User: The target is an HPr-rel-A system PqqD family protein from Rhodoferax fermentans.

Target sequence: MTTWCCPRAKDLSLRIWSEGGVVFDDANAQLHELTPIAGEVLNQLLTGGSLTAHEILFNVLGEAPSAEEAVQMKQLLLHFKAMDIIECICLDSPATITTQQN

Starting antibody Fv, numbered sequentially along each chain: VH: EVQLLESGGGVVQPGGSLRLSCAASGFTFRAKIMNWVRQAPGRGLEWVSAINGSGVRTYYADSVKGRFTISRDNSKNTLYLQMNSLRAEDTAVYYCAKLTLKEEDDEFSTSLEYWGQGTLVTVSS VL: DIVMTQSPLSLPVTPGEPASISCRSSQSLEYSGGNNLLDWYLQKPGQSPQLLIYLASKRFSGVPDRFSGSGSGTDFTLKISRVEAEDVGVYYCMQALRLPFTFGQGTRLEIK

Here is the predicted structure of the unmutated complex.
Amino acid sequence: MTTWCCPRAKDLSLRIWSEGGVVFDDANAQLHELTPIAGEVLNQLLTGGSLTAHEILFNVLGEAPSAEEAVQMKQLLLHFKAMDIIECICLDSPATITTQQN
Amino acid sequence: EVQLLESGGGVVQPGGSLRLSCAASGFTFRAKIMNWVRQAPGRGLEWVSAINGSGVRTYYADSVKGRFTISRDNSKNTLYLQMNSLRAEDTAVYYCAKLTLKEEDDEFSTSLEYWGQGTLVTVSS
Amino acid sequence: DIVMTQSPLSLPVTPGEPASISCRSSQSLEYSGGNNLLDWYLQKPGQSPQLLIYLASKRFSGVPDRFSGSGSGTDFTLKISRVEAEDVGVYYCMQALRLPFTFGQGTRLEIK
């Protein structure tokens, strides 16, 4: 099971509004435009901790995600990872990361 | 240990207002969806409202839309319910409840695992 | 909103006998991978509700194995194989698929 986190949070400046957002990466001076959903996803990861894709999706959507939504979220997360904005932690099967929800 | 403590209940007149609070401890409050659930005397449970961790998304039962406002202060680990235009049918014990999200072995669950003791709101003339 | 309907609403039981409570939803509660996001809660007299069953069939930590849940899609059942005096209270099903969450009306289990 894969969890996602943002170890580079201190390098990132996020601004969100109702129609979307932007994130500025101080390390490479890149500005990225965000959809409203992408902004909310990054906002969750910037507040700390590690989250699975399903946890991120329920927090954004207020509902258990469909298969199509899970695929779209994975694509978004991989896109952020490719931009070096977030990281993932993957454990070998059958071991899984149990997310602590204290 | 997760702890939720509601306060702010009391007796109010119809048309009045009341603000409920829920003090939370033992978990990372800012990351969790929080809920209000109510129970009229001798009646069943009714989910009332929820708010996501950031506070950007809020959800309401139809019976309270436009009258109740859920909010949170993540710096104080406190959940709020502002109740306006109160009616006799709003008389109930109001519970604060934490939603727990778990994913294990391709199984994803959502449950109200932790509940406060409740605070009584009585709307009477 | 997803409407949850329980039956019976009142369930008098002799101690030691089985009990069964039905819950139906107005929409399927099946989520990706065949899981059903349906919870059962018990509210004992004078107490806050407590989680008994999640994912339609999984017992929450500390729940005795005389409690079992089953069902899928829109039809769900909670069974108690041998009712004990401590099982008295009101049982609620809740759909946990999406906000707004919704509860069934409750089933009051009483010792007769």

Model: Every structure and binding effect discussed here is predicted by computation rather than measured in a laboratory.

User: What does VH Arg57→Leu do in CDR-H2?

Model: Predicted binding is weaker. Arginine lies against target Val60 and hydrogen-bonds to its backbone. Leucine keeps the packing but has no side-chain donor, which may explain the loss. Arg57 stays.

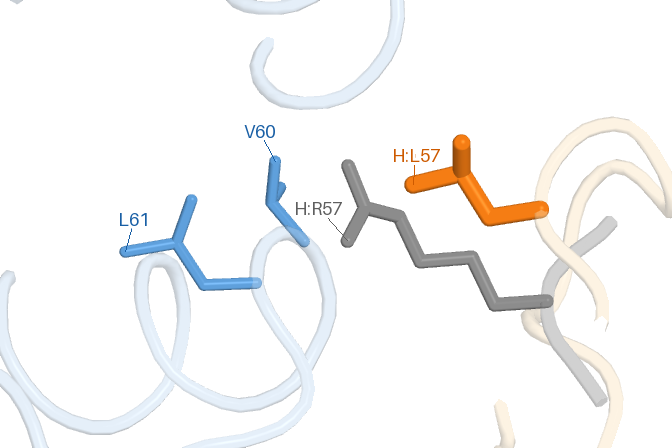
VH Arg57→Leu beside target Val60 and Leu61, with the old side chain gray, the new one orange and target residues blue. Throughout, dashed lines are the polar contacts of just the one model drawn; the description keeps to bonds found in a majority of the models.

User: And VH Thr110→Ser, in CDR-H3?

Model: Computed binding is about the same. Both residues touch target Phe58, so threonine's extra methyl seems dispensable. The starting design remains the parent.

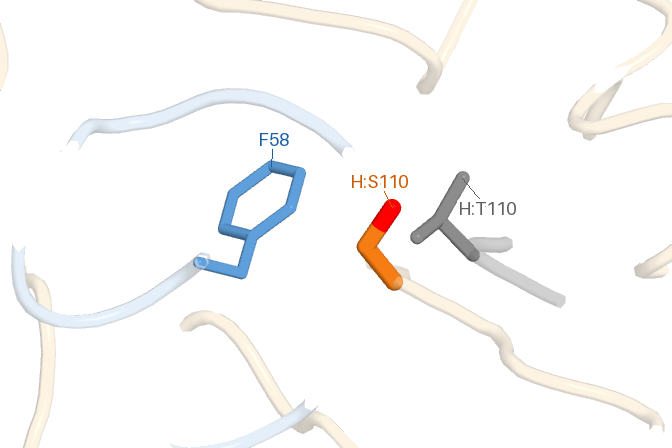
VH Thr110→Ser next to target Phe58.

User: What about VL Tyr31→Trp, in CDR-L1?

Model: Predicted binding is much stronger, and this variant becomes the parent. Tryptophan gives up tyrosine's hydrogen bond to target His54 but still covers His54, Ala64 and Pro65, where its broader ring probably fits better. Neighboring VL Ser32 gains a hydrogen bond to the backbone of target Pro65 and a contact with Ser66, while the VH Ala31 backbone now bonds to target Gln44.

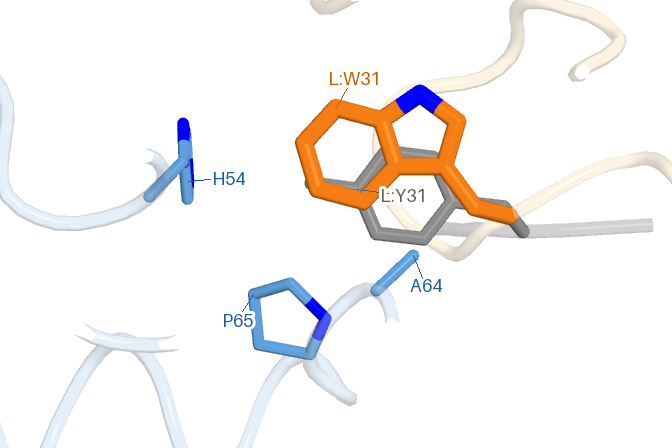
VL Tyr31→Trp with target His54, Ala64 and Pro65.

User: How does VH Leu101→Val fare in CDR-H3?

Model: Computed binding goes up, so the swap is carried forward. Valine meets the same target residues as leucine: Glu55, Phe58 and Asn59. Its shorter side chain may let the surrounding loops settle closer, since VH Phe108 now reaches target Pro65, VH Arg57 touches Leu61, and VH Asn52 bonds to the Val60 backbone.

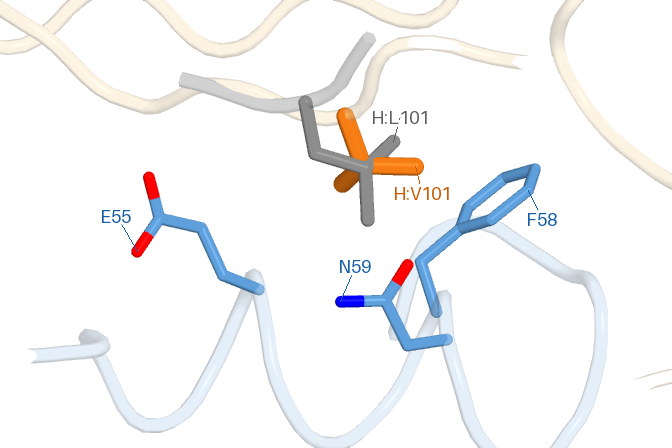
VH Leu101→Val with target Glu55, Phe58 and Asn59.

User: In the same loop, what happens with VH Glu104→Thr?

Model: Predicted binding is far weaker, and the parent keeps Glu104. Glutamate has no consistent target contact, and threonine only grazes target Met1, so direct contacts don't explain the drop. The charge or loop shape may matter. Elsewhere, some contacts appear, but those from VH Ala31 to target Gln44 and VH Val101 to Asn59 vanish.

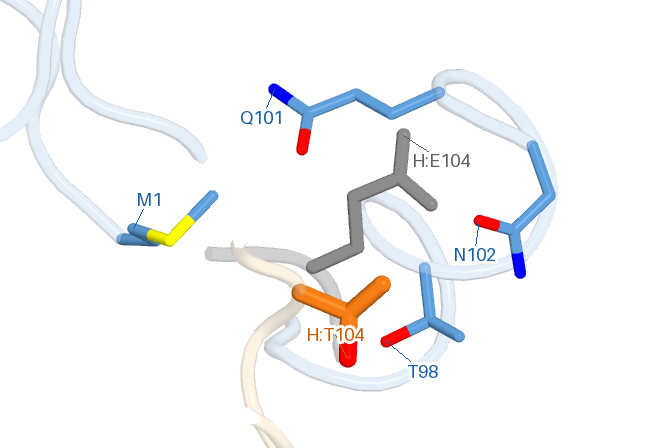
VH Glu104→Thr with target Met1, Thr98, Gln101 and Asn102.

User: What does VH Thr110→Ile give?

Model: Computed binding goes down sharply, so the swap is dropped. Isoleucine still touches target Phe58, but VL Leu97 loses its backbone hydrogen bond to target Ala64, and the contacts from VL Ser32 to Ser66 and VH Val101 to Asn59 disappear. Since serine is tolerated, this position probably needs a small side chain, a hydroxyl, or both.

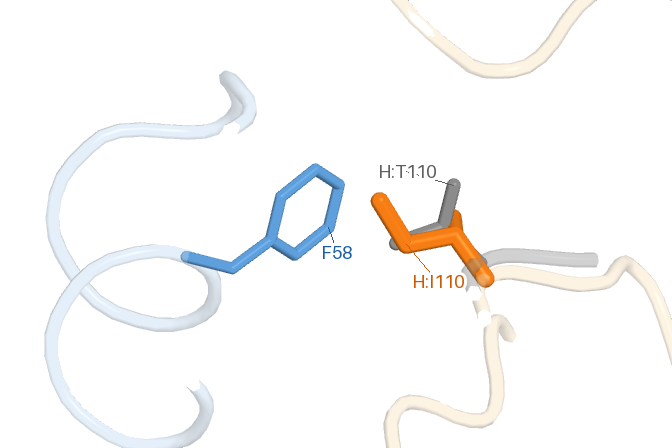
VH Thr110→Ile next to target Phe58.

User: Suppose VH Asn52→Ala in CDR-H2 comes with VH Val101→Pro?

Model: The pair makes predicted binding weaker and is not kept. Alanine touches target Glu40 but cannot make asparagine's hydrogen bonds to that residue and the Val60 backbone, although the backbones of VH Gly53 and Ser54 now bond to Glu40. Proline holds target Glu55 and Phe58 but loses Asn59. Either swap could be responsible.

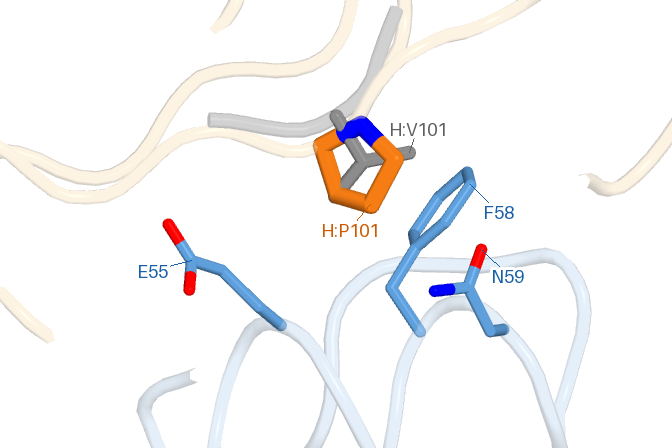
VH Val101→Pro with target Glu55, Phe58 and Asn59.

User: And VH Arg57→Tyr together with VH Thr110→Val?

Model: Computed binding goes down, leaving the parent as it is. Tyrosine lies on target Ile37 and Val60, whereas arginine touches Leu61. Valine stays on target Phe58, with a methyl in place of threonine's hydroxyl. The result echoes the earlier losses with leucine at 57 and isoleucine at 110, but the two effects can't be separated.

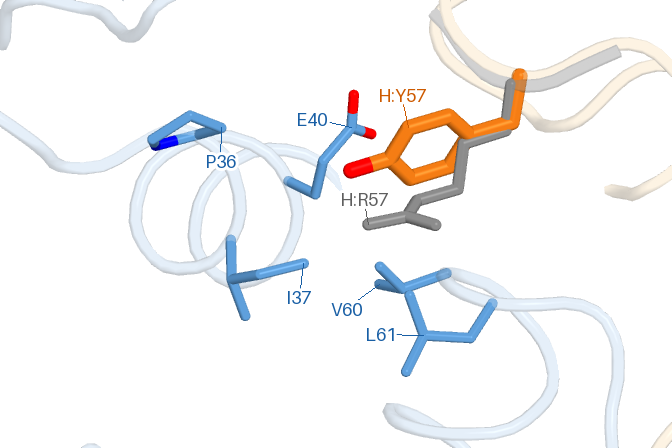
VH Arg57→Tyr with target Ile37, Val60 and Leu61.

User: What about VH Gly53→Lys in CDR-H2, plus VL Phe101→Leu in CDR-L3?

Model: Predicted binding hardly moves, and neither swap is kept. Glycine only brushes target Asn43 and Asn59, while lysine packs and hydrogen-bonds with Gln44 and Asn59. However, leucine loses phenylalanine's contact with target Phe58, and CDR-H1 loses contacts with Asn43, Gln44 and Thr47. Gains and losses may be cancelling.

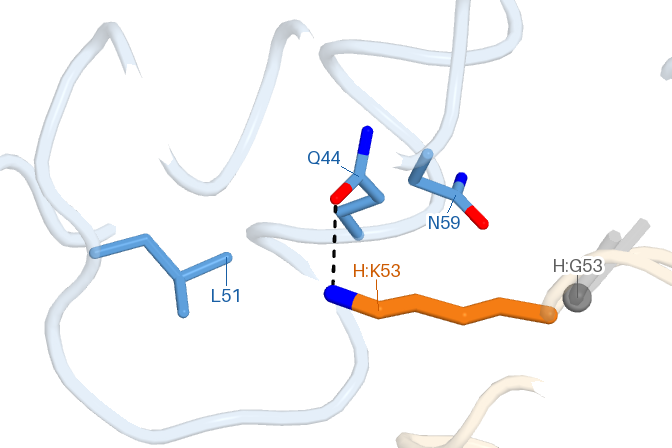
VH Gly53→Lys with target Gln44, Leu51 and Asn59.

User: How does VL Trp31→Phe compare?

Model: Predicted binding is weaker, so tryptophan stays. Phenylalanine reaches the same target residues, His54, Ala64 and Pro65, but VL Ser32 lets go of Pro65 and Ser66, and VH Phe108 slips off Pro65. With tyrosine also behind tryptophan, the larger ring seems to be what holds this patch together.

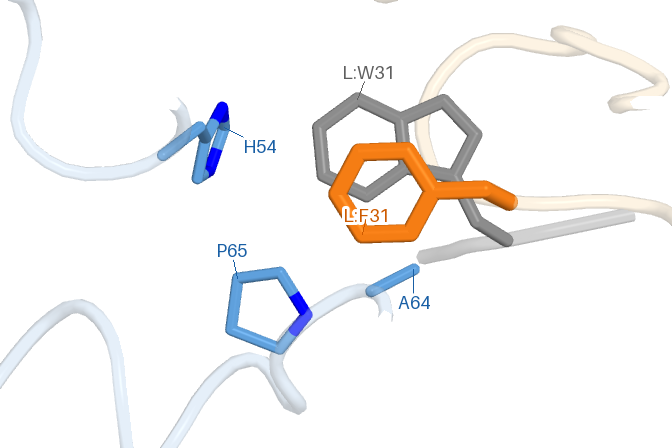
VL Trp31→Phe with target His54, Ala64 and Pro65.

User: What follows from VH Ala31→Val in CDR-H1 with VL Leu99→Phe in CDR-L3?

Model: Computed binding goes down, and both are dropped. Valine keeps alanine's backbone bond to target Gln44 and its contact with Thr47, and adds packing against Gln44. Phenylalanine still touches target Gly62, but leucine's backbone hydrogen bond to it is gone. That lost bond is a plausible cause, though neither swap is seen alone.

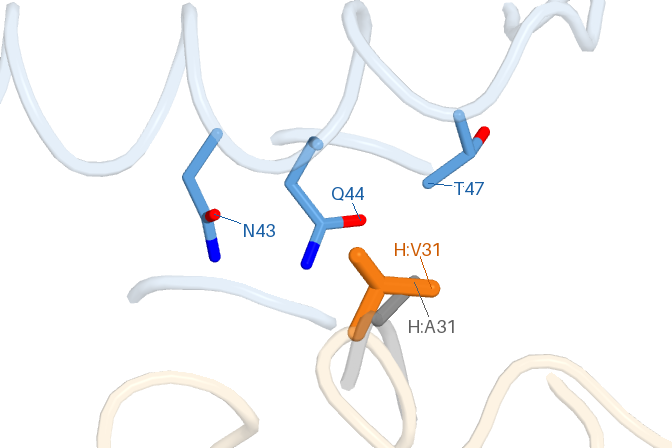
VH Ala31→Val with target Asn43, Gln44 and Thr47.

User: And VL Leu97→Ile, in CDR-L3?

Model: Predicted binding holds steady, as does the parent. Both residues hydrogen-bond to target Ala64 backbone to backbone, so side-chain branching probably matters little.

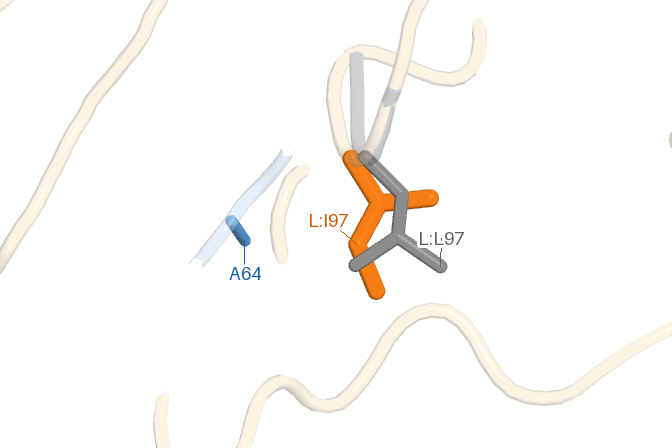
VL Leu97→Ile next to target Ala64.

User: What does VH Thr28→Asn do in CDR-H1?

Model: There is no clear change in computed binding, and Thr28 stays. Asparagine keeps the contact with target Thr47 and adds a hydrogen bond to its backbone. Such a bond may merely replace one to water.

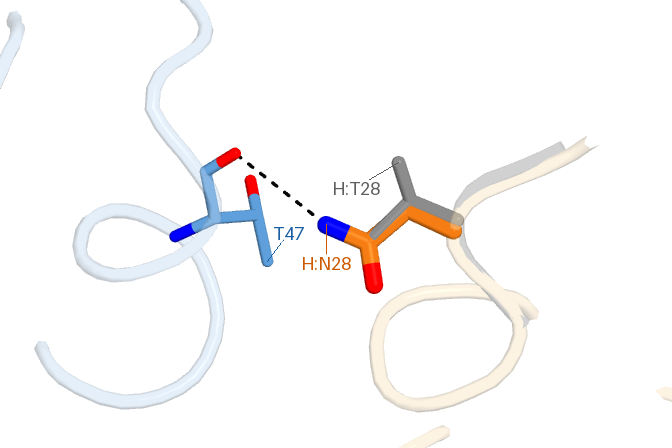
VH Thr28→Asn next to target Thr47.

User: What about VL Leu97→Phe?

Model: Predicted binding is essentially unchanged, so leucine remains. The backbone bond to target Ala64 survives and phenylalanine adds packing there, but VH Phe108 and VL Trp31 lose their contacts with Ala64. The new ring seems to trade one contact for others.

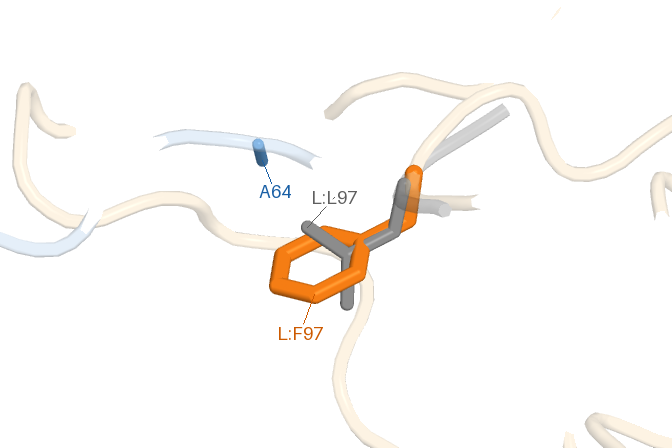
VL Leu97→Phe next to target Ala64.

User: How about VH Arg30→Gly in CDR-H1 with VH Val56→Leu in CDR-H2?

Model: Computed binding goes up, and this variant becomes the parent. Arginine touches target Thr47 and bonds through its backbone to Asn43, while glycine only skims both. Valine contacts just target Glu40, but the longer leucine also reaches Ile16 and Trp17 on a strand. That added hydrophobic packing is a plausible source of the gain, though removing arginine could also contribute.

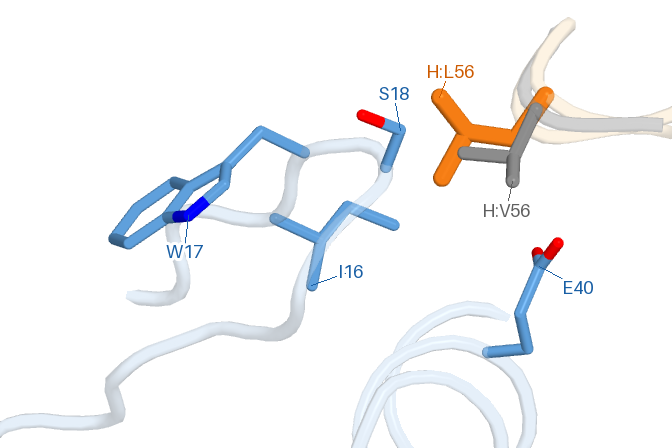
VH Val56→Leu with target Ile16, Trp17, Ser18 and Glu40.

User: And VH Ser54→Met, in CDR-H2?

Model: Predicted binding stays level, and the swap is not kept. Methionine exchanges serine's hydrogen bond to target Glu40 for packing against Ile16, Glu40 and Asn43. Meanwhile VH Leu56 loses Ile16 and Trp17, so the two side chains may compete for that surface.

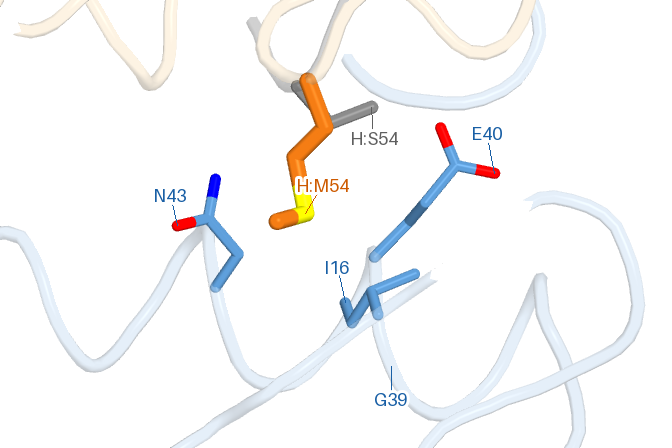
VH Ser54→Met with target Ile16, Glu40 and Asn43.

User: Which design comes out best, and what does this target want?

Model: The best design carries VL Tyr31→Trp, VH Leu101→Val, VH Arg30→Gly and VH Val56→Leu. Its predicted binding is much stronger than the starting design's, and its interface is modelled with confidence.

Final sequence: VH: EVQLLESGGGVVQPGGSLRLSCAASGFTFGAKIMNWVRQAPGRGLEWVSAINGSGLRTYYADSVKGRFTISRDNSKNTLYLQMNSLRAEDTAVYYCAKLTVKEEDDEFSTSLEYWGQGTLVTVSS VL: DIVMTQSPLSLPVTPGEPASISCRSSQSLEWSGGNNLLDWYLQKPGQSPQLLIYLASKRFSGVPDRFSGSGSGTDFTLKISRVEAEDVGVYYCMQALRLPFTFGQGTRLEIK

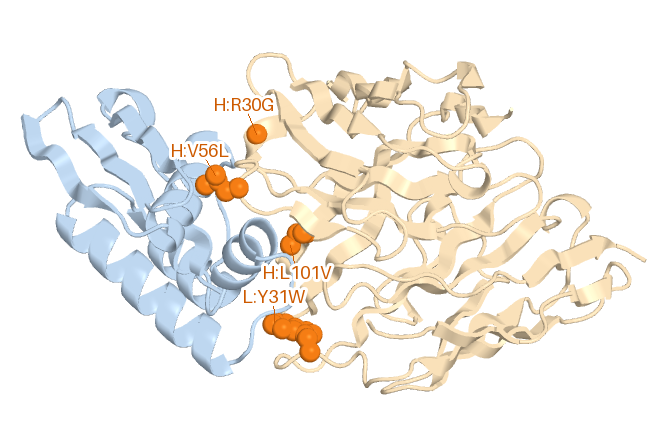
The whole final complex, with the target pale blue, the binder pale orange and side chains that differ from the start as orange spheres.

The predictions favor a large aromatic, tryptophan, at VL 31 over target His54, Ala64 and Pro65. They favor compact residues beside target Phe58: valine at VH 101 and threonine or serine at VH 110. VH Ile33, Leu99 and Phe108 and VL Phe101 complete the hydrophobic cover of Phe58. Leucine at VH 56, seen only together with VH Gly30, extends the interface to target Ile16 and Trp17.

The favored design also keeps hydrogen bonds from VH Asn52 and Ser54 to target Glu40, from VH Glu103 to Thr52 and His54, and from the backbones of VL 97 and 99 to Ala64 and Gly62. VL 97 tolerates several hydrophobic side chains. The predictions argue against isoleucine at VH 110, a smaller ring at VL 31, leucine for VH Arg57, and threonine for VH Glu104, even though that glutamate makes no lasting contact with the target.